# Minibinder variants against a Salinigranum sucrose-phosphatase C-terminal domain-containing protein

The starting design was a 63-residue minibinder that set two helices against a sucrose-phosphatase C-terminal domain-containing protein from Salinigranum.

Target sequence, possibly one domain of the full protein: MTETDSSLVEQCRREVDELHAFFELWFVGELPQQRTELRRFEGVLAEDFRMIQPSGLTRSRDGIVADVFDAHGAHEDVTVETSTFEPRVVGETCLGTYEEWQTTGEERTGRVATVLFRRAEGTPNGVEWVHLHETWLAE

Starting binder sequence: SEIKREFFLKLASFAYRLVVMQGKKFLKAYENAKNGGDIEKAKKALERLIKFIKAFIEILKEQ

This is the structural model for those sequences.
Amino acid sequence: MTETDSSLVEQCRREVDELHAFFELWFVGELPQQRTELRRFEGVLAEDFRMIQPSGLTRSRDGIVADVFDAHGAHEDVTVETSTFEPRVVGETCLGTYEEWQTTGEERTGRVATVLFRRAEGTPNGVEWVHLHETWLAE
Amino acid sequence: SEIKREFFLKLASFAYRLVVMQGKKFLKAYENAKNGGDIEKAKKALERLIKFIKAFIEILKEQ
């Protein structure tokens, strides 16, 4: 792994951690429900971003942004945590996996995610989300 | 520059709000433990709060 690969990996790891901390604030309702506040999410998605949700449904960039905007404050006691990001550098991209766990009271749900990151100037961590695929984990 | 300053201030604001939110979660878990609730939940909430405080300190050190 080169120095350039190591920097890309760390940028992606930080992006996974930081975006999920943002989601916790958003779902709990601690941030104003404003499109300018949601730019932390919308602004890191590639123009060609696609997501496959745990149901198997493919979502476009605009569709998922609208869904997240409407989910503001929907889970006032949620805790959102991620597992250690497992990277694979592929050329100028990073393909990685991690788990996302959400806990509300006694309920805990998990999903495993595969993400493709590309370098992108002007984002908080220098990367953008190109593709996200999630699968439900058993409790 | 002005752009870097704006990113820092936004990042610091998020980190501050995270610490405040996790602090509220810890206080709730602590009071529940005092009233006979699960002390392990309070310990985990404290560990999580400390994690976000450390993250905030690291952001502040970059200035």

The binder's first helix laid F14, R17, L18 and M21 across a largely nonpolar patch formed by target A21, F22, L25, V28 and L31. Around that patch, binder Q22, K24, K25 and K28 met acidic target side chains, as did K41 and R48 from the second helix.

All structures and binding outcomes described here were computed, and none was measured in an assay. Each mutant was made from, and compared with, the best design up to that point, called the parent.

## M21G

Binder M21, on the first helix, lay against target E24, L25, V28 and E30. Replacing it with glycine was predicted to weaken binding. The mutant could not be placed reliably on the target. Glycine has no side chain to cover that surface and tends to loosen helices, and either effect may have contributed.

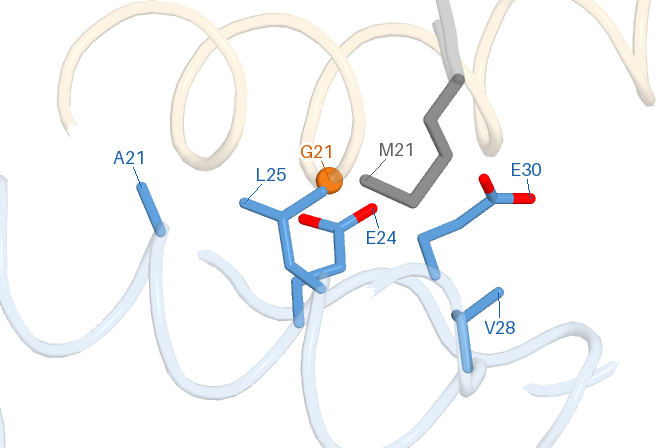
M21G is overlaid on the parent's pose, with the old side chain in gray, the new residue in orange and target A21, E24, L25, V28 and E30 in blue. Each close-up shows one of several predicted models, with close polar atoms joined by dashes; the description keeps to bonds found in a majority of the models.

## L18F

One turn earlier, phenylalanine replaced binder L18, which had rested on target A21 and L25. The change was computed to be unfavorable. No dependable binding geometry emerged, though a rigid aromatic ring may have been too bulky so close to the target helix.

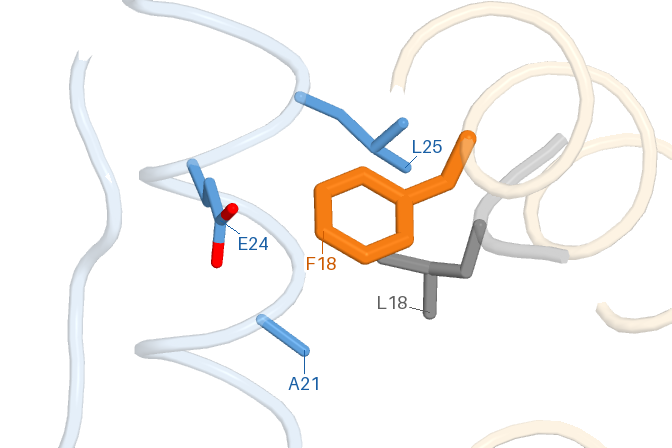
L18F is superimposed on the parent's pose beside target A21, E24 and L25.

## M21R

Arginine took the place of binder M21, the residue covering target E24, L25, V28 and E30. This mutant was predicted to bind more weakly, and its placement was uncertain. Despite the nearby glutamates, a charged group probably made a poor cover for the target's leucine and valine.

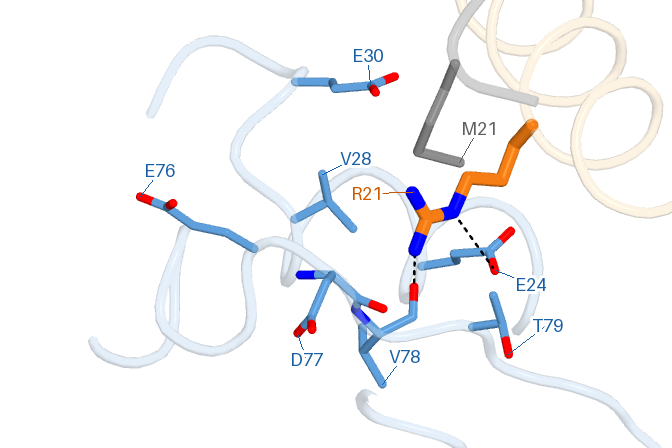
M21R is shown with target E24, V28, E30, E76, D77, V78 and T79.

## K41Y

On the second helix, binder K41 formed a salt bridge with target E106. With tyrosine there, the design was predicted to bind worse. A neutral side chain cannot keep that charge pairing, a plausible cause, although the modelled complex was too uncertain to confirm it.

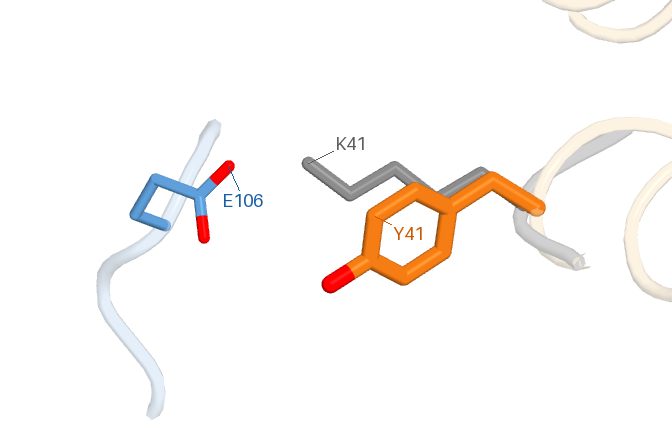
K41Y is laid onto the parent's pose next to target E106.

## F14R + M21R

This mutant put arginine at both binder F14, which contacted target F22, and binder M21, which contacted target E24, L25, V28 and E30. The pair was computed to be unfavorable and gave no trustworthy pose. Adding charge to the nonpolar face was a likely liability, but M21R had already been unfavorable alone, so the effect of F14R remained unknown.

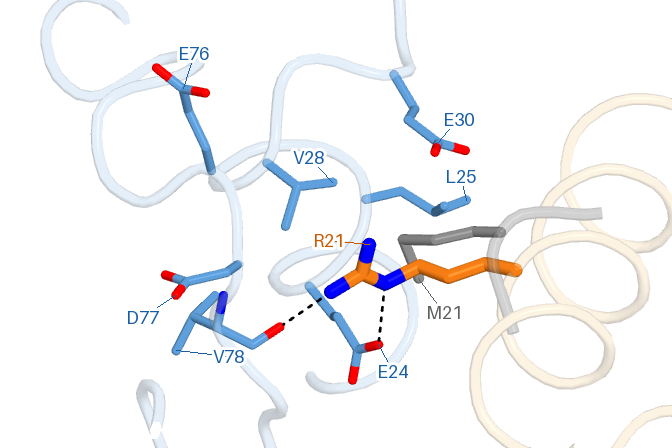
The M21R change of the pair appears with target E24, L25, V28, E30, E76, D77 and V78.

## R17T + L18F

Binder R17, lying along target L25 and L31, became threonine, while its neighbor L18, on target A21 and L25, became phenylalanine. Together the changes were predicted to weaken binding. New contacts could not be assigned. Threonine is short and less suited to a helix, but L18F by itself could have accounted for the result.

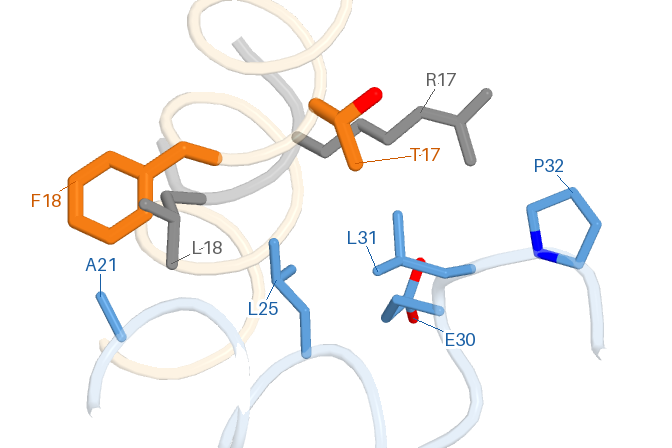
R17T + L18F is overlaid on the parent's pose near target A21, L25, E30, L31 and P32.

## F14I + R17E

Isoleucine replaced binder F14, the partner of target F22, and glutamate replaced binder R17, the partner of target L25 and L31. The resulting design was predicted to bind worse, with no well-defined position on the target. Losing the ring and bringing negative charge toward an acidic surface were both possible causes, and they could not be separated.

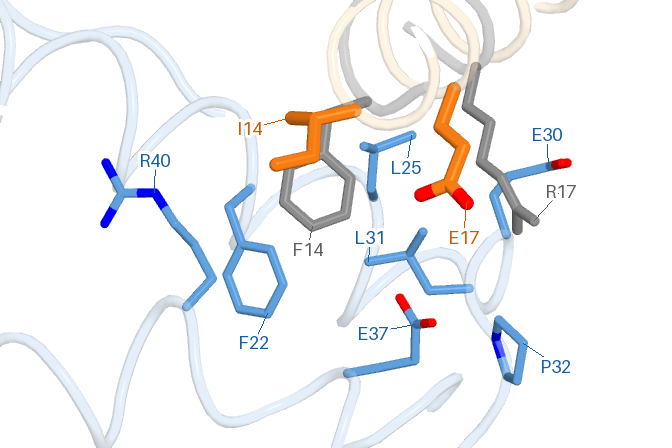
F14I + R17E is superimposed on the parent's pose among target F22, L25, E30, L31, P32, E37 and R40.

## K28H + R48Y

Binder K28, paired with target D77, became histidine, and binder R48 became tyrosine. From the second helix, that arginine had bridged target E24 and E81, leaned on T79 and hydrogen-bonded to the V80 backbone. The combination was computed to be unfavorable. Its pose was unresolved, but removing positive charge from this acidic region may have been costly.

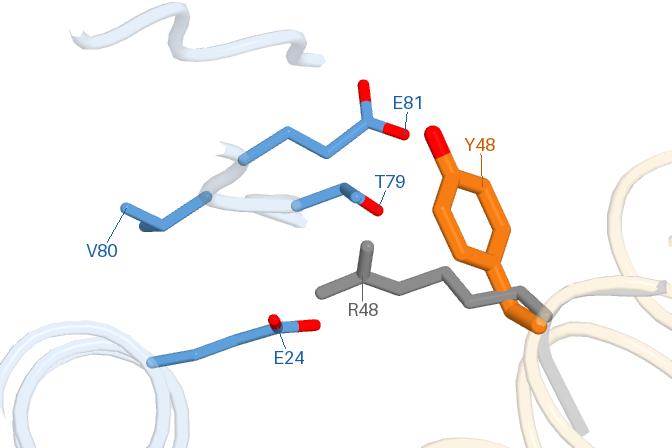
The R48Y change of the pair is laid onto the parent's pose with target E24, T79, V80 and E81.

## K28N

Here binder K28, the first-helix lysine that reached target D77, was changed alone to asparagine. The mutant was predicted to bind more weakly. Losing the salt bridge was one possible reason, but without a reliable structure the cause stayed open.

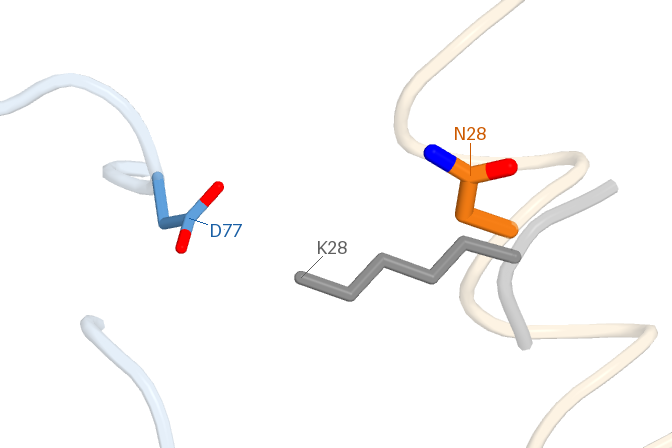
K28N is overlaid on the parent's pose beside target D77.

## R17Q

Glutamine was substituted for binder R17, which stretched over target L25 and L31. This was predicted to weaken binding, so the starting design remained the parent. The mutant's binding mode was unclear. Arginine's length and positive charge may both have suited leucines set in an acidic surface, consistent with the pairs containing threonine or glutamate here.

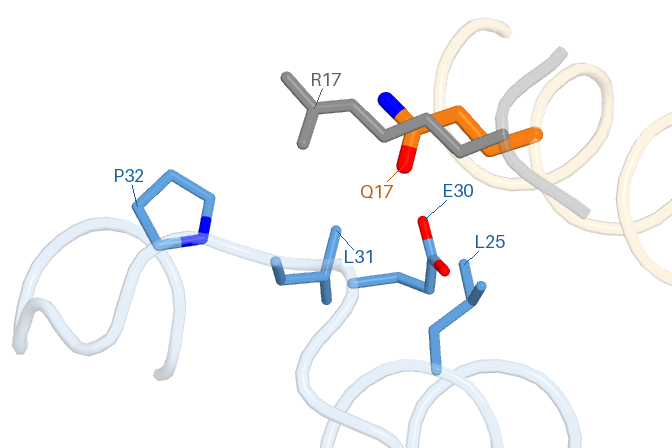
R17Q is shown with target L25, E30, L31 and P32.

## K10Q + L18M

On the first helix, binder K10, which had no consistent target contact, became glutamine, and binder L18, on target A21 and L25, became methionine. This mutant was predicted to bind more tightly and became the parent.

Binder Q10 only grazed target T36 and R40, while M18 kept the leucine's contacts and also reached target E24. A flexible, unbranched side chain may have fitted where phenylalanine did not, though neither change was tried alone. The salt bridge from binder K28 to target D77 disappeared, suggesting that it was dispensable in this background.

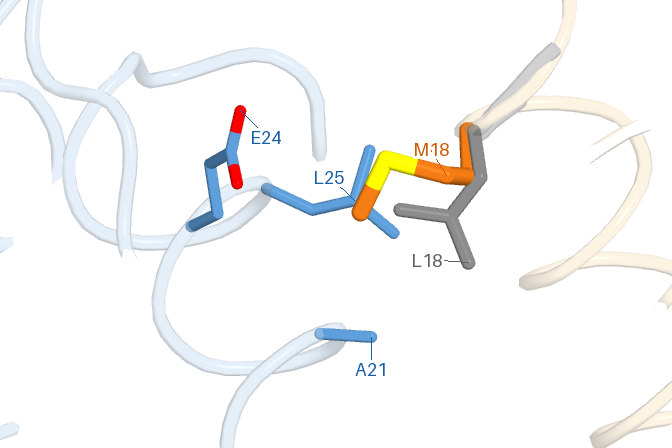
The L18M change of the pair appears with target A21, E24 and L25.

## M21Y

Tyrosine replaced binder M21, which sat against target E24, L25, V28 and E30. The change was computed to be favorable and was carried forward.

The ring rested on target L25, V28 and E30 but did not contact E24. Elsewhere, binder K24 lost its salt bridge to target E30, and binder K25 lost both its bridge to target E24 and its hydrogen bond to the target V78 backbone. A broad, uncharged ring perhaps covered the nonpolar patch well enough to outweigh those losses, offering something that glycine and arginine lacked. The contacts alone did not explain the gain.

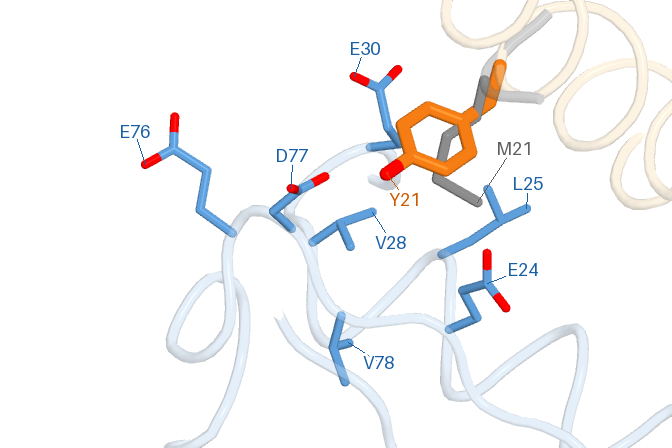
M21Y is shown among target E24, L25, V28, E30, E76, D77 and V78.

## L11R

In the parent, L11 on the binder's first helix touched P124 in a target loop. Changing it to arginine was predicted to strengthen binding by a large margin, and this mutant became the parent.

Binder R11 kept the contact with target P124, lay against and hydrogen-bonded to target N125, and formed a salt bridge with target E18. The bridge from binder K24 to target E30 also returned. Arginine's hydrocarbon stem probably stood in for leucine while its tip reached polar partners, apparently outweighing any repulsion from the nearby target R14.

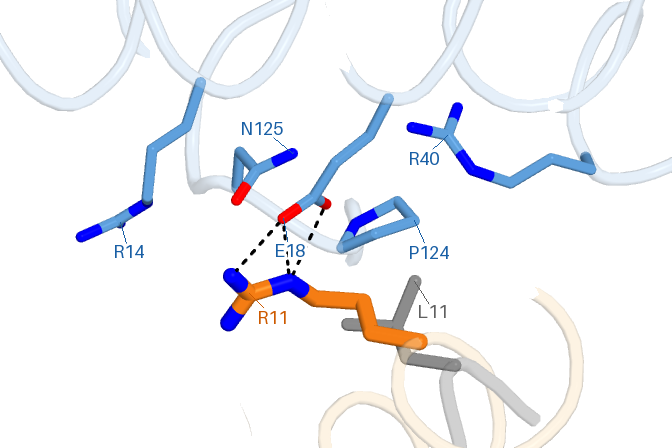
L11R is shown with target R14, E18, R40, P124 and N125.

## Q10E

Binder Q10, which now brushed target R40 and P124, was changed to glutamate. The mutant was predicted to bind about as well as the parent, and the change was not kept. Binder E10 made the same marginal contacts and no salt bridge with target R40, suggesting that the position was too peripheral for the added charge to matter.

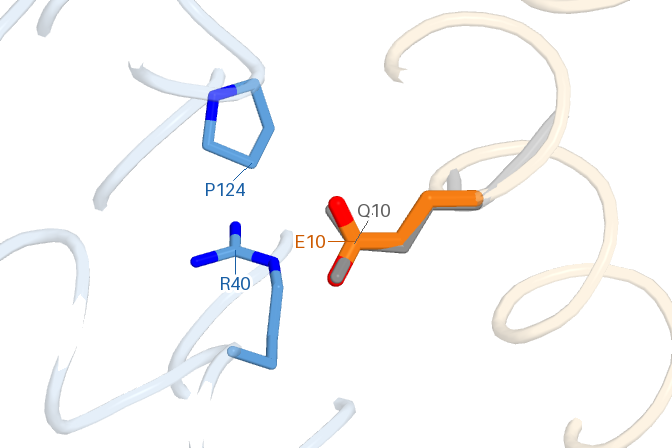
Q10E appears beside target R40 and P124.

## F14S + M18Q

Serine replaced binder F14, by now nestled against target F22, L31 and R40, and glutamine replaced binder M18, which lay on target A21, E24 and L25. The pair was computed to be unfavorable and was dropped.

Binder S14 made no lasting contact, and Q18 retained only target L25. Binder R11 gained a contact with target R14, evidently too little to compensate. Reduced nonpolar coverage was the likely cause, although each change's share was unknown.

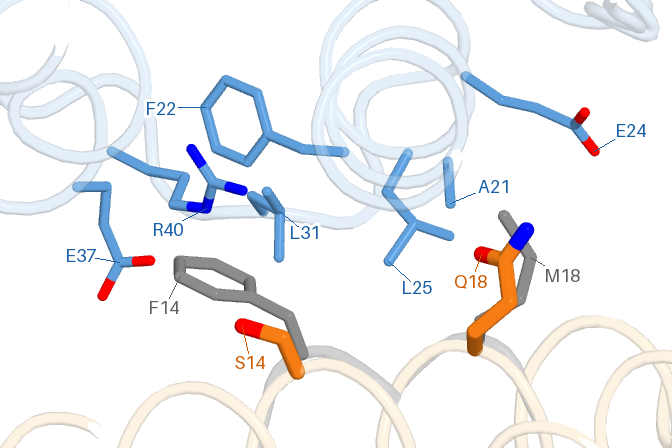
F14S + M18Q is shown with target A21, F22, E24, L25, L31, E37 and R40.

## K51R

On the second helix, binder K51 only just reached target E81. Swapping it for arginine was predicted to leave binding essentially unchanged, and the parent was retained. Binder R51 did form a salt bridge with target E81. That glutamate was already paired with binder R48 in the parent, so another partner may have added little.

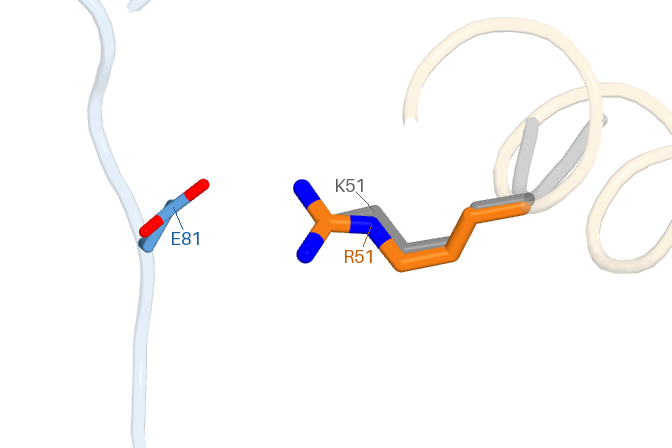
K51R is shown next to target E81.

## The final design: K10Q + L11R + L18M + M21Y

The best design of the series carried these four changes, all on the first helix, and was predicted to bind far more tightly than the starting design. Its interface was modelled with confidence.

Final binder sequence: SEIKREFFLQRASFAYRMVVYQGKKFLKAYENAKNGGDIEKAKKALERLIKFIKAFIEILKEQ

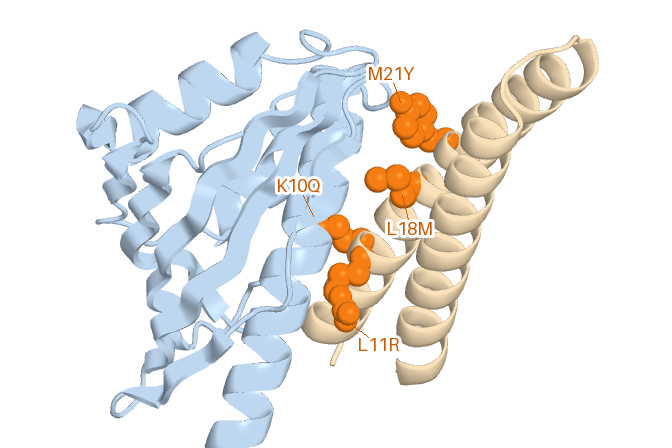
The whole final complex is shown with the target in pale blue, the binder in pale orange and the side chains that differ from the start as orange spheres.

## What the predictions favored

At the center, the predictions favored sizable, uncharged side chains over the target's nonpolar patch. Binder F14 supplied a ring against target F22, L31 and R40, binder M18 a flexible chain against target A21, E24 and L25, and binder Y21 a ring over target L25, V28 and E30. At binder position 17, beside target L31, arginine was preferred to glutamine.

Around that center, they favored long basic side chains facing target acids, most clearly binder R11, which linked target E18 to the loop at P124 and N125. The final model also paired binder R48 with target E24 and E81, and binder K24 with target E30. Further contacts, never varied, joined binder Q22 to target E24, binder E62 to target R14, and binder F7 to target G122, T123 and P124.

The predictions argued against glycine or arginine at binder position 21, phenylalanine at 18, and making 14 and 18 polar together. Every replacement of binder F14 or R48 came in an unfavorable pair, so keeping them looked prudent, although neither was isolated. K28N and K41Y were unfavorable in the starting design, even though neither lysine featured in the final interface. Peripheral changes at binder positions 10 and 51, when made alone, brought no predicted gain, even where a new salt bridge formed.